Biochemist: The target is a tail fiber assembly protein from Gammaproteobacteria: MGFKKEIYQGVEYHFPDTFASAEDYLGSLGDTVVSPSIELEMQWEQVRLKRDRLIASTDWTQMTDAPLDDAKKAEFTAYRQALRDIPQNSSDPDAVVWPEKPTV

The starting design is an 80-residue minibinder: SPRPVNLFFEVKAGLSPVEIVRDLRRASPDEARRKIRRYFPDASDEMVDLLVLALRQGAPARFYLDSRGVIVIHWEVRVN

Computed backbone of the complex, before any changes:
Amino acid sequence: MGFKKEIYQGVEYHFPDTFASAEDYLGSLGDTVVSPSIELEMQWEQVRLKRDRLIASTDWTQMTDAPLDDAKKAEFTAYRQALRDIPQNSSDPDAVVWPEKPTV
Amino acid sequence: SPRPVNLFFEVKAGLSPVEIVRDLRRASPDEARRKIRRYFPDASDEMVDLLVLALRQGAPARFYLDSRGVIVIHWEVRVN
Repeated sequence: MGFKKEIYQGVEYHFPDTFASAEDYLGSLGDTVVSPSIELEMQWEQVRLKRDRLIASTDWTQMTDAPLDDAKKAEFTAYRQALRDIPQNSSDPDAVVWPEKPTV
Repeated sequence: SPRPVNLFFEVKAGLSPVEIVRDLRRASPDEARRKIRRYFPDASDEMVDLLVLALRQGAPARFYLDSRGVIVIHWEVRVN
């Protein structure tokens, strides 16, 4: 996979060689979808990925035979719930406050 | 007078385009070249040099989804 260089309507473009021309490539992007709202959506996707990794790292604490007393299990349950609430409790992905993971 | 050059870089699946841009903006010129080659291994030497210039100019990054569903980062750089 590589890139092409083309002068199109007096402007220089560098774009993926999977497209036949600069005109075809620019048409594939659309005019109005290119916006700050897409950037925000991608930032939220990264928040959700981190949240899911943190939840998964504590899945073992939820097993009935996990070597934890009831109080410690409750701390991890609360931590996991705090993580699940993050998309709902913040309007800005840069302002997310990540809960502290309980110690064992 | 400066002429515009438009660069489109494909983001590998699973990478964050926002984190790539932040990482590149924090880097020195030498670090930026190394990082660009790691993030975009198929980019030509010309594209790498042009992106380093775009970063020095403070050019804004724009994010797109193309018709293949690939995330791309666009910079417009001014070249003398």

Where do they meet?

Structural biologist: The binder's first strand pairs with the target strand around E12 and H14. Other binder residues reach target Y25 and L29 in one helix and E39, M42 and Q46 in another. All structures and binding effects here are predictions, with no binder made or tested.

Biochemist: The first candidate is L15Y, in a binder loop where leucine grazes target Q46. What happens?

Structural biologist: Predicted binding is essentially unchanged. Tyrosine finds no lasting partner, so its bulk probably goes unused. The starting design remains the parent, our best so far.

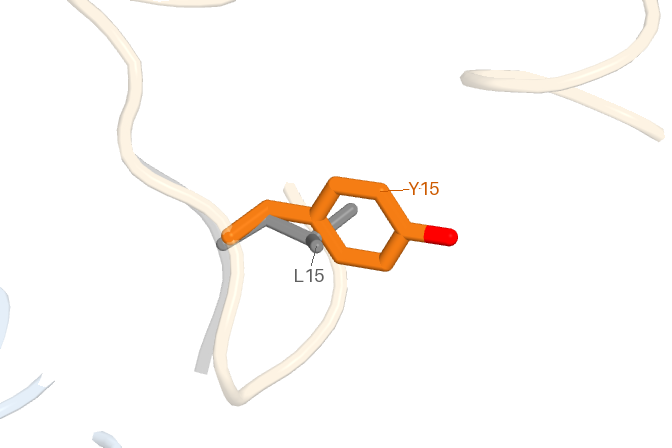
L15Y, with no target residue near enough to draw; close-ups show old side chains gray, new ones orange and target residues blue. Here and below, any dashes link polar atoms that lie close in one sampled model; the text counts only contacts that most of the models share.

Biochemist: What about F8V/E10S/Y64S? Binder F8 rests against target Y13, Y25, L26 and L29, binder E10 against target P16, and binder Y64 against target L29.

Structural biologist: It is predicted to impair binding, and no reliable pose emerges. Removing two aromatic rings may leave that hydrophobic patch poorly covered, though the substitutions can't be separated.

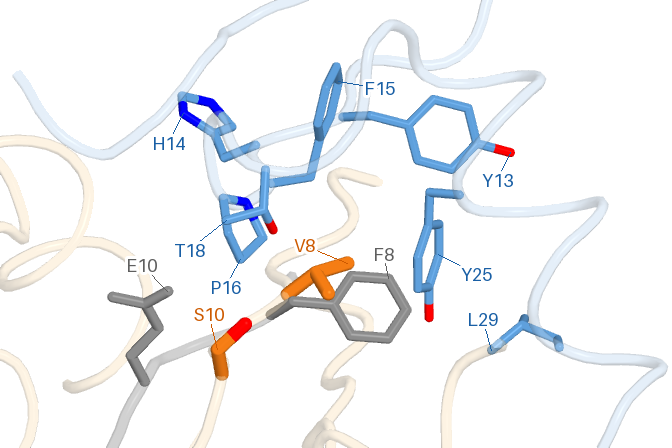
F8V/E10S near target Y13, H14, F15, P16, Y25 and L29.

Biochemist: And N6D/M47Q/Y64F? Binder N6 pairs backbones with target E12 and H14, binder M47 touches target F3 and H14, and binder Y64 meets target L29.

Structural biologist: Together they are predicted to impair binding, leaving the placement uncertain. Polar glutamine may suit target F3 less than methionine does, but that is a guess.

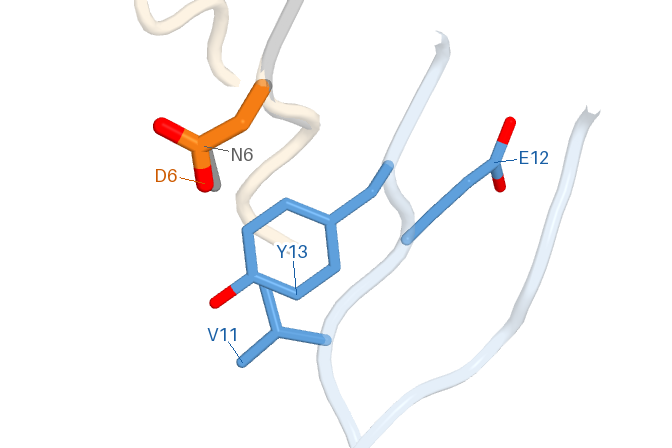
N6D beside target V11, E12 and Y13.

Biochemist: Take R3K/R22Y/L50Q. Binder R3 and R22 form salt bridges with target E12 and D94, respectively, and binder L50 contacts target H14.

Structural biologist: This is predicted to impair binding, with no dependable model of the complex. Losing the charge at 22 or the hydrophobic side chain at 50 could contribute.

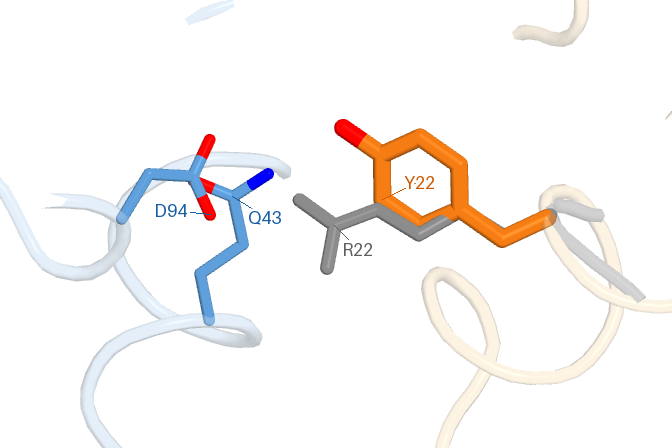
R22Y with target Q43 and D94.

Biochemist: How about P4A/L65V? Binder P4 lies against target V11, while binder L65 brushes target S28, L29 and M42.

Structural biologist: Predicted binding holds level, so the parent stays. Binder A4 only skims the target strand. Binder V65 hydrogen-bonds backbone to backbone with target G30 and touches target V33, but binder I71 loses target M42; gains and losses may cancel.

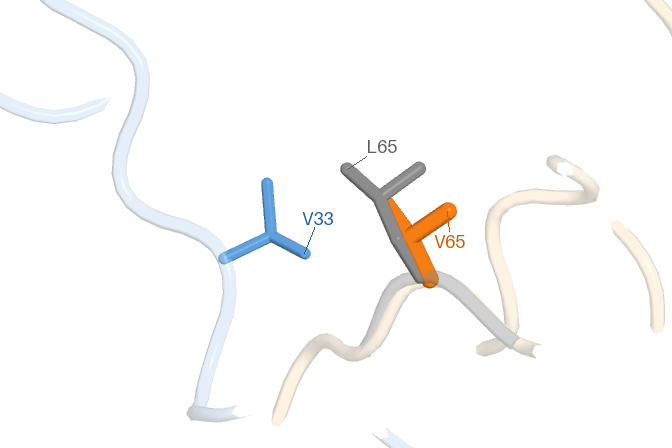
L65V beside target V33.

Biochemist: Consider L7A/L15D/V72G. Binder L7 leans on target H14, binder L15 grazes target Q46, and binder V72 just reaches target Y25 and L29.

Structural biologist: The combination is predicted to impair binding, and its pose is unresolved. Alanine offers target H14 less surface, and glycine might destabilize the binder's third strand.

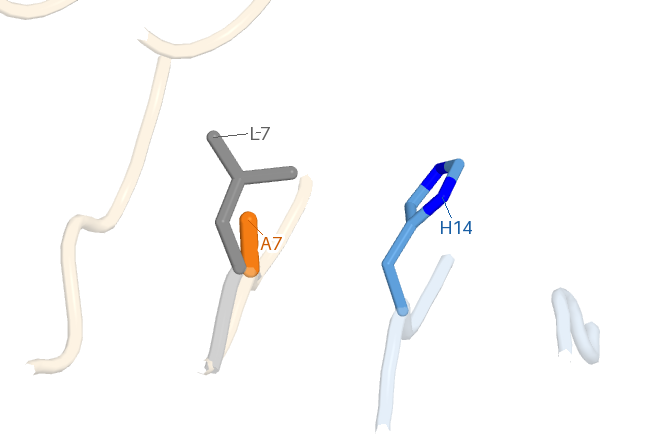
L7A next to target H14.

Biochemist: What of E10D/Y64L/D66H? Binder E10 and Y64 contact target P16 and L29, respectively; binder D66 skims target F19, Y25, S28 and L29.

Structural biologist: These are predicted to impair binding. Without a trustworthy pose the cause is unclear, and although every candidate replacing binder Y64 has fared worse, each carries other substitutions.

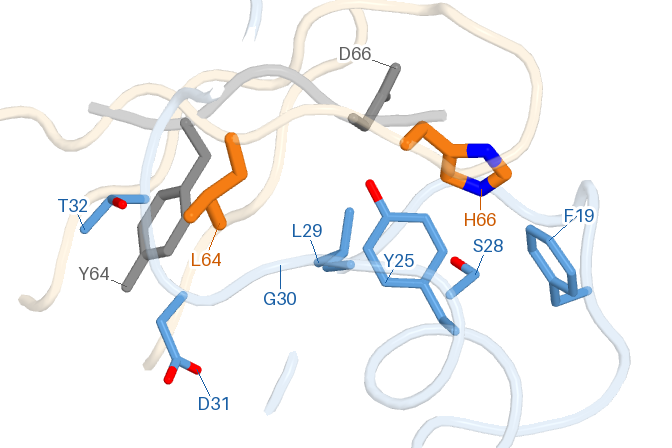
Y64L/D66H near target F19, Y25, S28, L29 and T32.

Biochemist: And F8L/S67R? Binder F8 sits on the patch around target Y25, and binder S67 nestles against target S28 with a backbone hydrogen bond.

Structural biologist: The pair is predicted to impair binding and yields no convincing complex. Leucine may fill the patch less well than a ring, or arginine may crowd target S28.

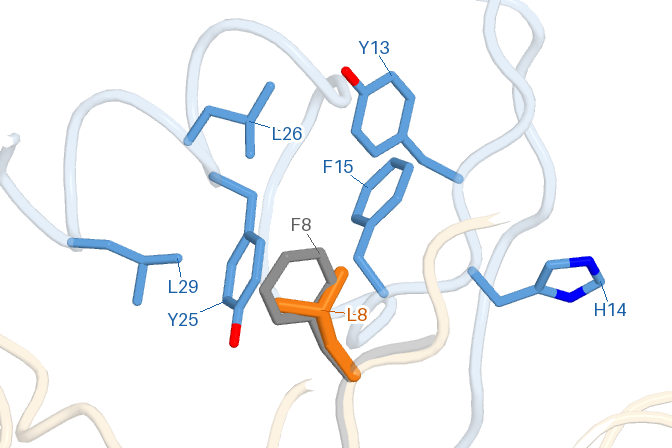
F8L among target Y13, F15, Y25, L26 and L29.

Biochemist: What does V5T/R68F do? Binder V5 touches target E12; binder R68 hydrogen-bonds to target T18 and lies against target F19.

Structural biologist: It is predicted to impair binding, with the docking left in doubt. Phenylalanine's side chain cannot supply arginine's hydrogen bond, which may matter.

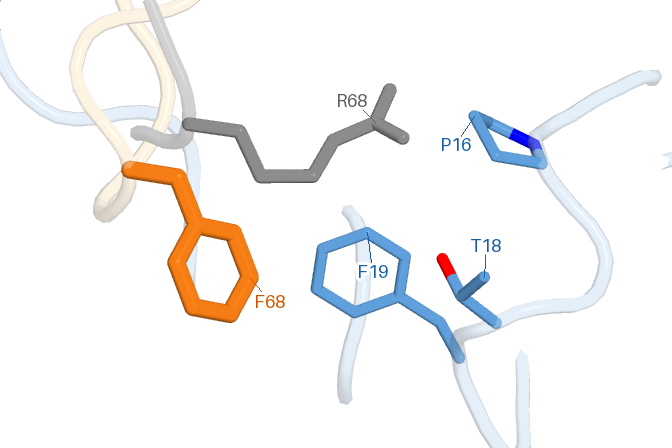
R68F near target P16, T18 and F19.

Biochemist: Then V5N/S67Y, at the binder's contacts with target E12 and S28?

Structural biologist: This too is predicted to impair binding, and no pose is credible. Asparagine favors strands less than valine, and tyrosine may be too large for serine's place; either could be responsible.

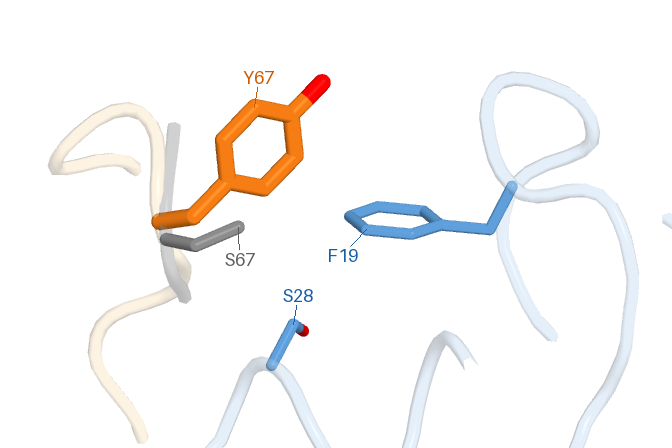
S67Y beside target F19 and S28.

Biochemist: What about D42F, in a binder loop touching target M1?

Structural biologist: Predicted binding scarcely moves, and the substitution is not kept. Phenylalanine also touches target M1, suggesting that this peripheral contact tolerates very different chemistry.

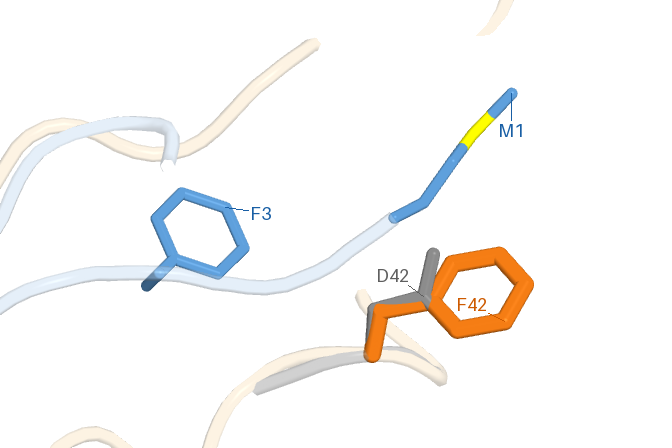
D42F with target M1 and F3.

Biochemist: And P4K, replacing the binder proline against target V11?

Structural biologist: It is predicted to improve binding greatly and becomes the parent. Binder K4 adds a backbone hydrogen bond with target E12. Elsewhere, binder F8 gains target F15 and binder V18 gains target V34, while binder I71 loses target M42.

Removing proline frees a backbone NH, but so did alanine in P4A/L65V, without a predicted gain. Lysine's greater strand preference, or its charge near target E12, may make the difference.

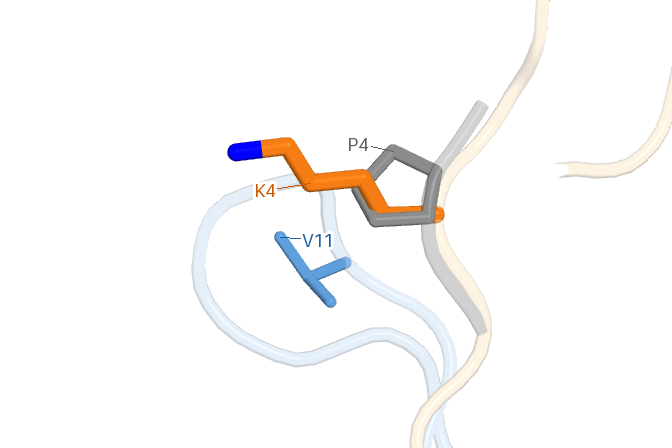
P4K beside target V11.

Biochemist: How does L7Y/F63L fare? Binder L7 contacts target H14. Binder F63 now rests on target V34 and M42, with backbone hydrogen bonds to target T32 and V33.

Structural biologist: It is predicted to impair binding severely, and the model cannot place it reliably. Tyrosine might crowd target H14, or leucine might underfill the space beside target M42.

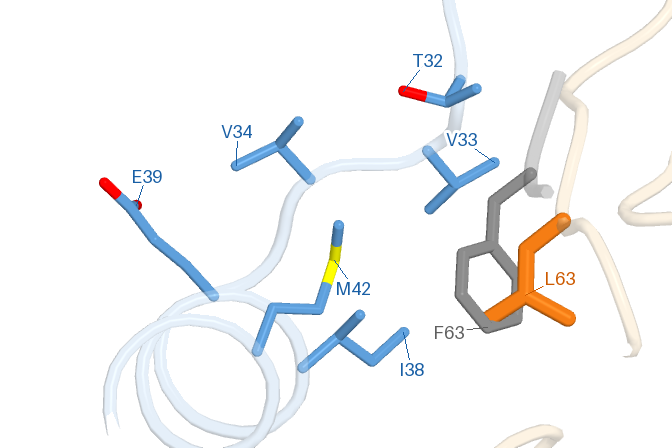
F63L near target T32, V33, V34, I38 and M42.

Biochemist: Take N6D/P60K/L65A. Binder N6 pairs with target E12 and H14 and touches target Y13, binder P60 has no stable contact, and binder L65 bonds to target G30's backbone.

Structural biologist: This is predicted to improve binding, giving a new parent. Binder K60 forms a salt bridge with target D94, binder D6 keeps its pairing and adds target V11, and binder A65 retains its backbone bond. The salt bridge is a plausible contributor, though nothing isolates it. N6D also appeared in a poorer candidate, showing how little a combination says about one member.

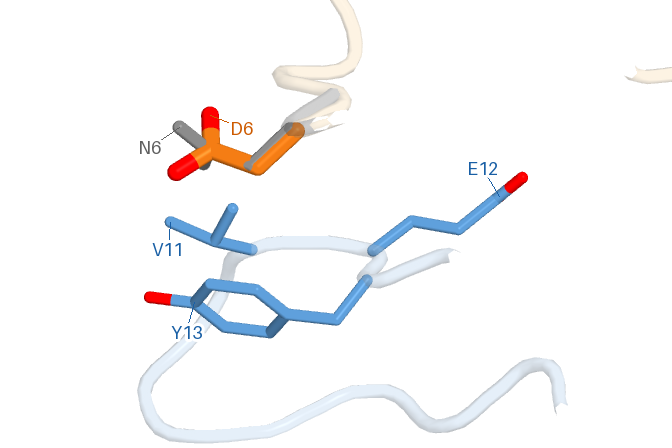
N6D with target V11, E12 and Y13.

Biochemist: What about E46R? Binder E46 forms a salt bridge with target K5, touches target H14 and sits near the like-charged target E12.

Structural biologist: It is predicted to impair binding sharply, with no believable pose. Arginine might seem to suit target E12, but repulsion from target K5 probably outweighs that.

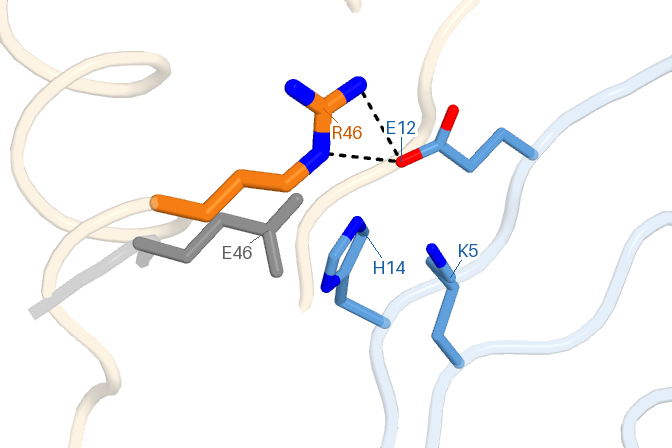
E46R near target K5, E12 and H14.

Biochemist: And D6K/G58Y? Binder D6 pairs with the target strand and touches target V11 and Y13; binder G58 hydrogen-bonds through its backbone to target Q46.

Structural biologist: The pair is predicted to improve binding and is carried forward. Binder Y58 keeps that bond and lies against target Q46, K50 and R53, whose long side chains offer a ring good packing surface. Binder K6 preserves aspartate's contacts, so tyrosine seems the likelier contributor, though lysine's charge near target E12 could help.

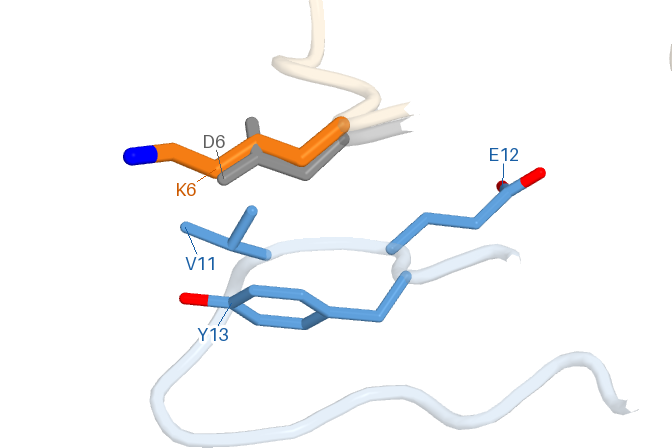
D6K beside target V11, E12 and Y13.

Biochemist: Consider Y58G/A65L/R68N. Binder Y58 covers target Q46, K50 and R53, binder A65 bonds to target G30, and binder R68 engages target T18 and F19.

Structural biologist: It is predicted to impair binding substantially. Binder G58 and N68 lose steady contact with the target. Binder L65 reaches target M42, but binder V21 loses that residue and binder V18 leaves target V34 and I38. Several weakened contacts probably add up.

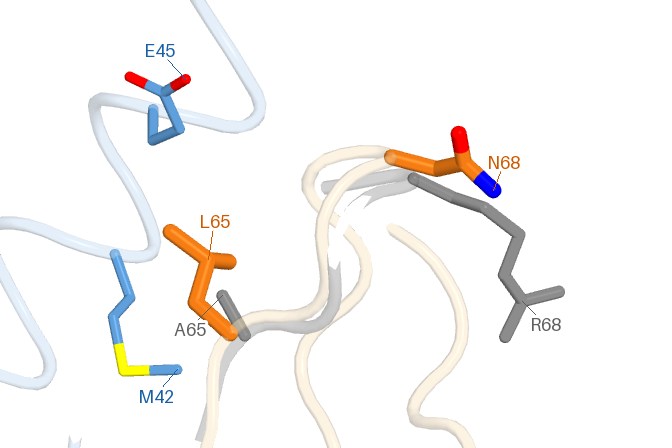
A65L/R68N with target M42 and E45.

Biochemist: What of E46Y, replacing the binder glutamate bridged to target K5?

Structural biologist: Predicted binding is about the same, and the parent keeps glutamate. Tyrosine hydrogen-bonds to target E12 and still touches target H14. The salt bridge therefore looks replaceable, and arginine's problem was more likely its positive charge.

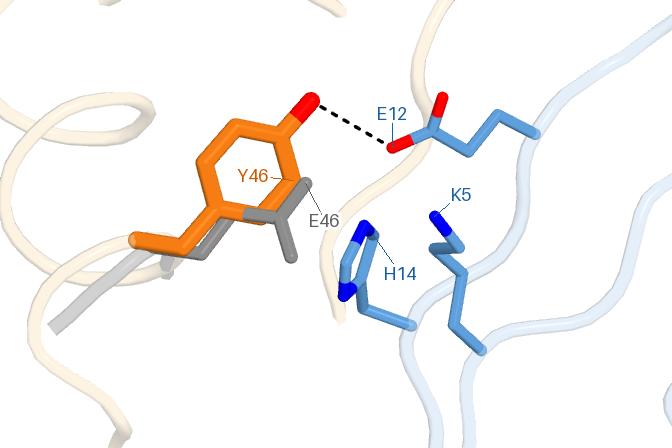
E46Y near target K5, E12 and H14.

Biochemist: And K6N/Y58G? Binder K6 touches target V11 and Y13, and binder Y58 lies along target Q46, K50 and R53.

Structural biologist: Reverting both is predicted to impair binding. Binder N6 keeps the strand pairing but loses target V11, binder G58 only brushes target Q46, and binder A59 loses its hydrogen bond there. This supports the value of the pair without dividing the credit.

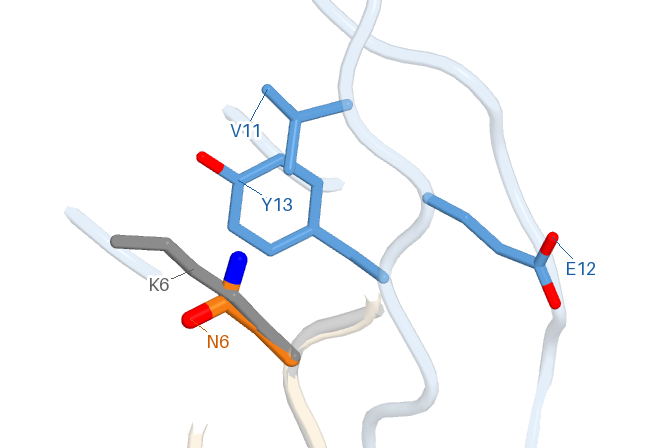
K6N beside target V11, E12 and Y13.

Biochemist: Which design is best overall?

Structural biologist: The one carrying P4K/N6K/G58Y/P60K/L65A, which is predicted to improve binding greatly over the start and has a confidently modelled interface: SPRKVKLFFEVKAGLSPVEIVRDLRRASPDEARRKIRRYFPDASDEMVDLLVLALRQYAKARFYADSRGVIVIHWEVRVN

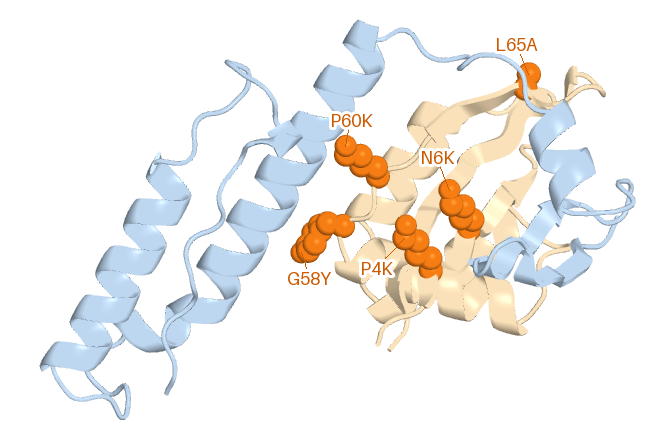
The final complex, with the target pale blue, the binder pale orange and side chains that differ from the start as orange spheres.

Biochemist: So what does this target want from a binder?

Structural biologist: The predictions favor a strand paired with target E12 and H14, with lysine at binder position 4 as the clearest single gain. They also favor, though only in combinations, lysine at binder 6, tyrosine at 58 against target Q46, K50 and R53, and lysine at 60 facing target D94. Alanine at binder 65 suffices for the backbone bond to target G30.

With less certainty, they favor keeping the binder's aromatic F8, F63 and Y64 on the target's hydrophobic surfaces, a small residue at binder 67, and binder R68 against target T18 and F19. Binder position 46 accepts glutamate or tyrosine. The predictions argue against arginine there, beside target K5, against proline at binder 4, and against stripping side chains from the hydrophobic contacts.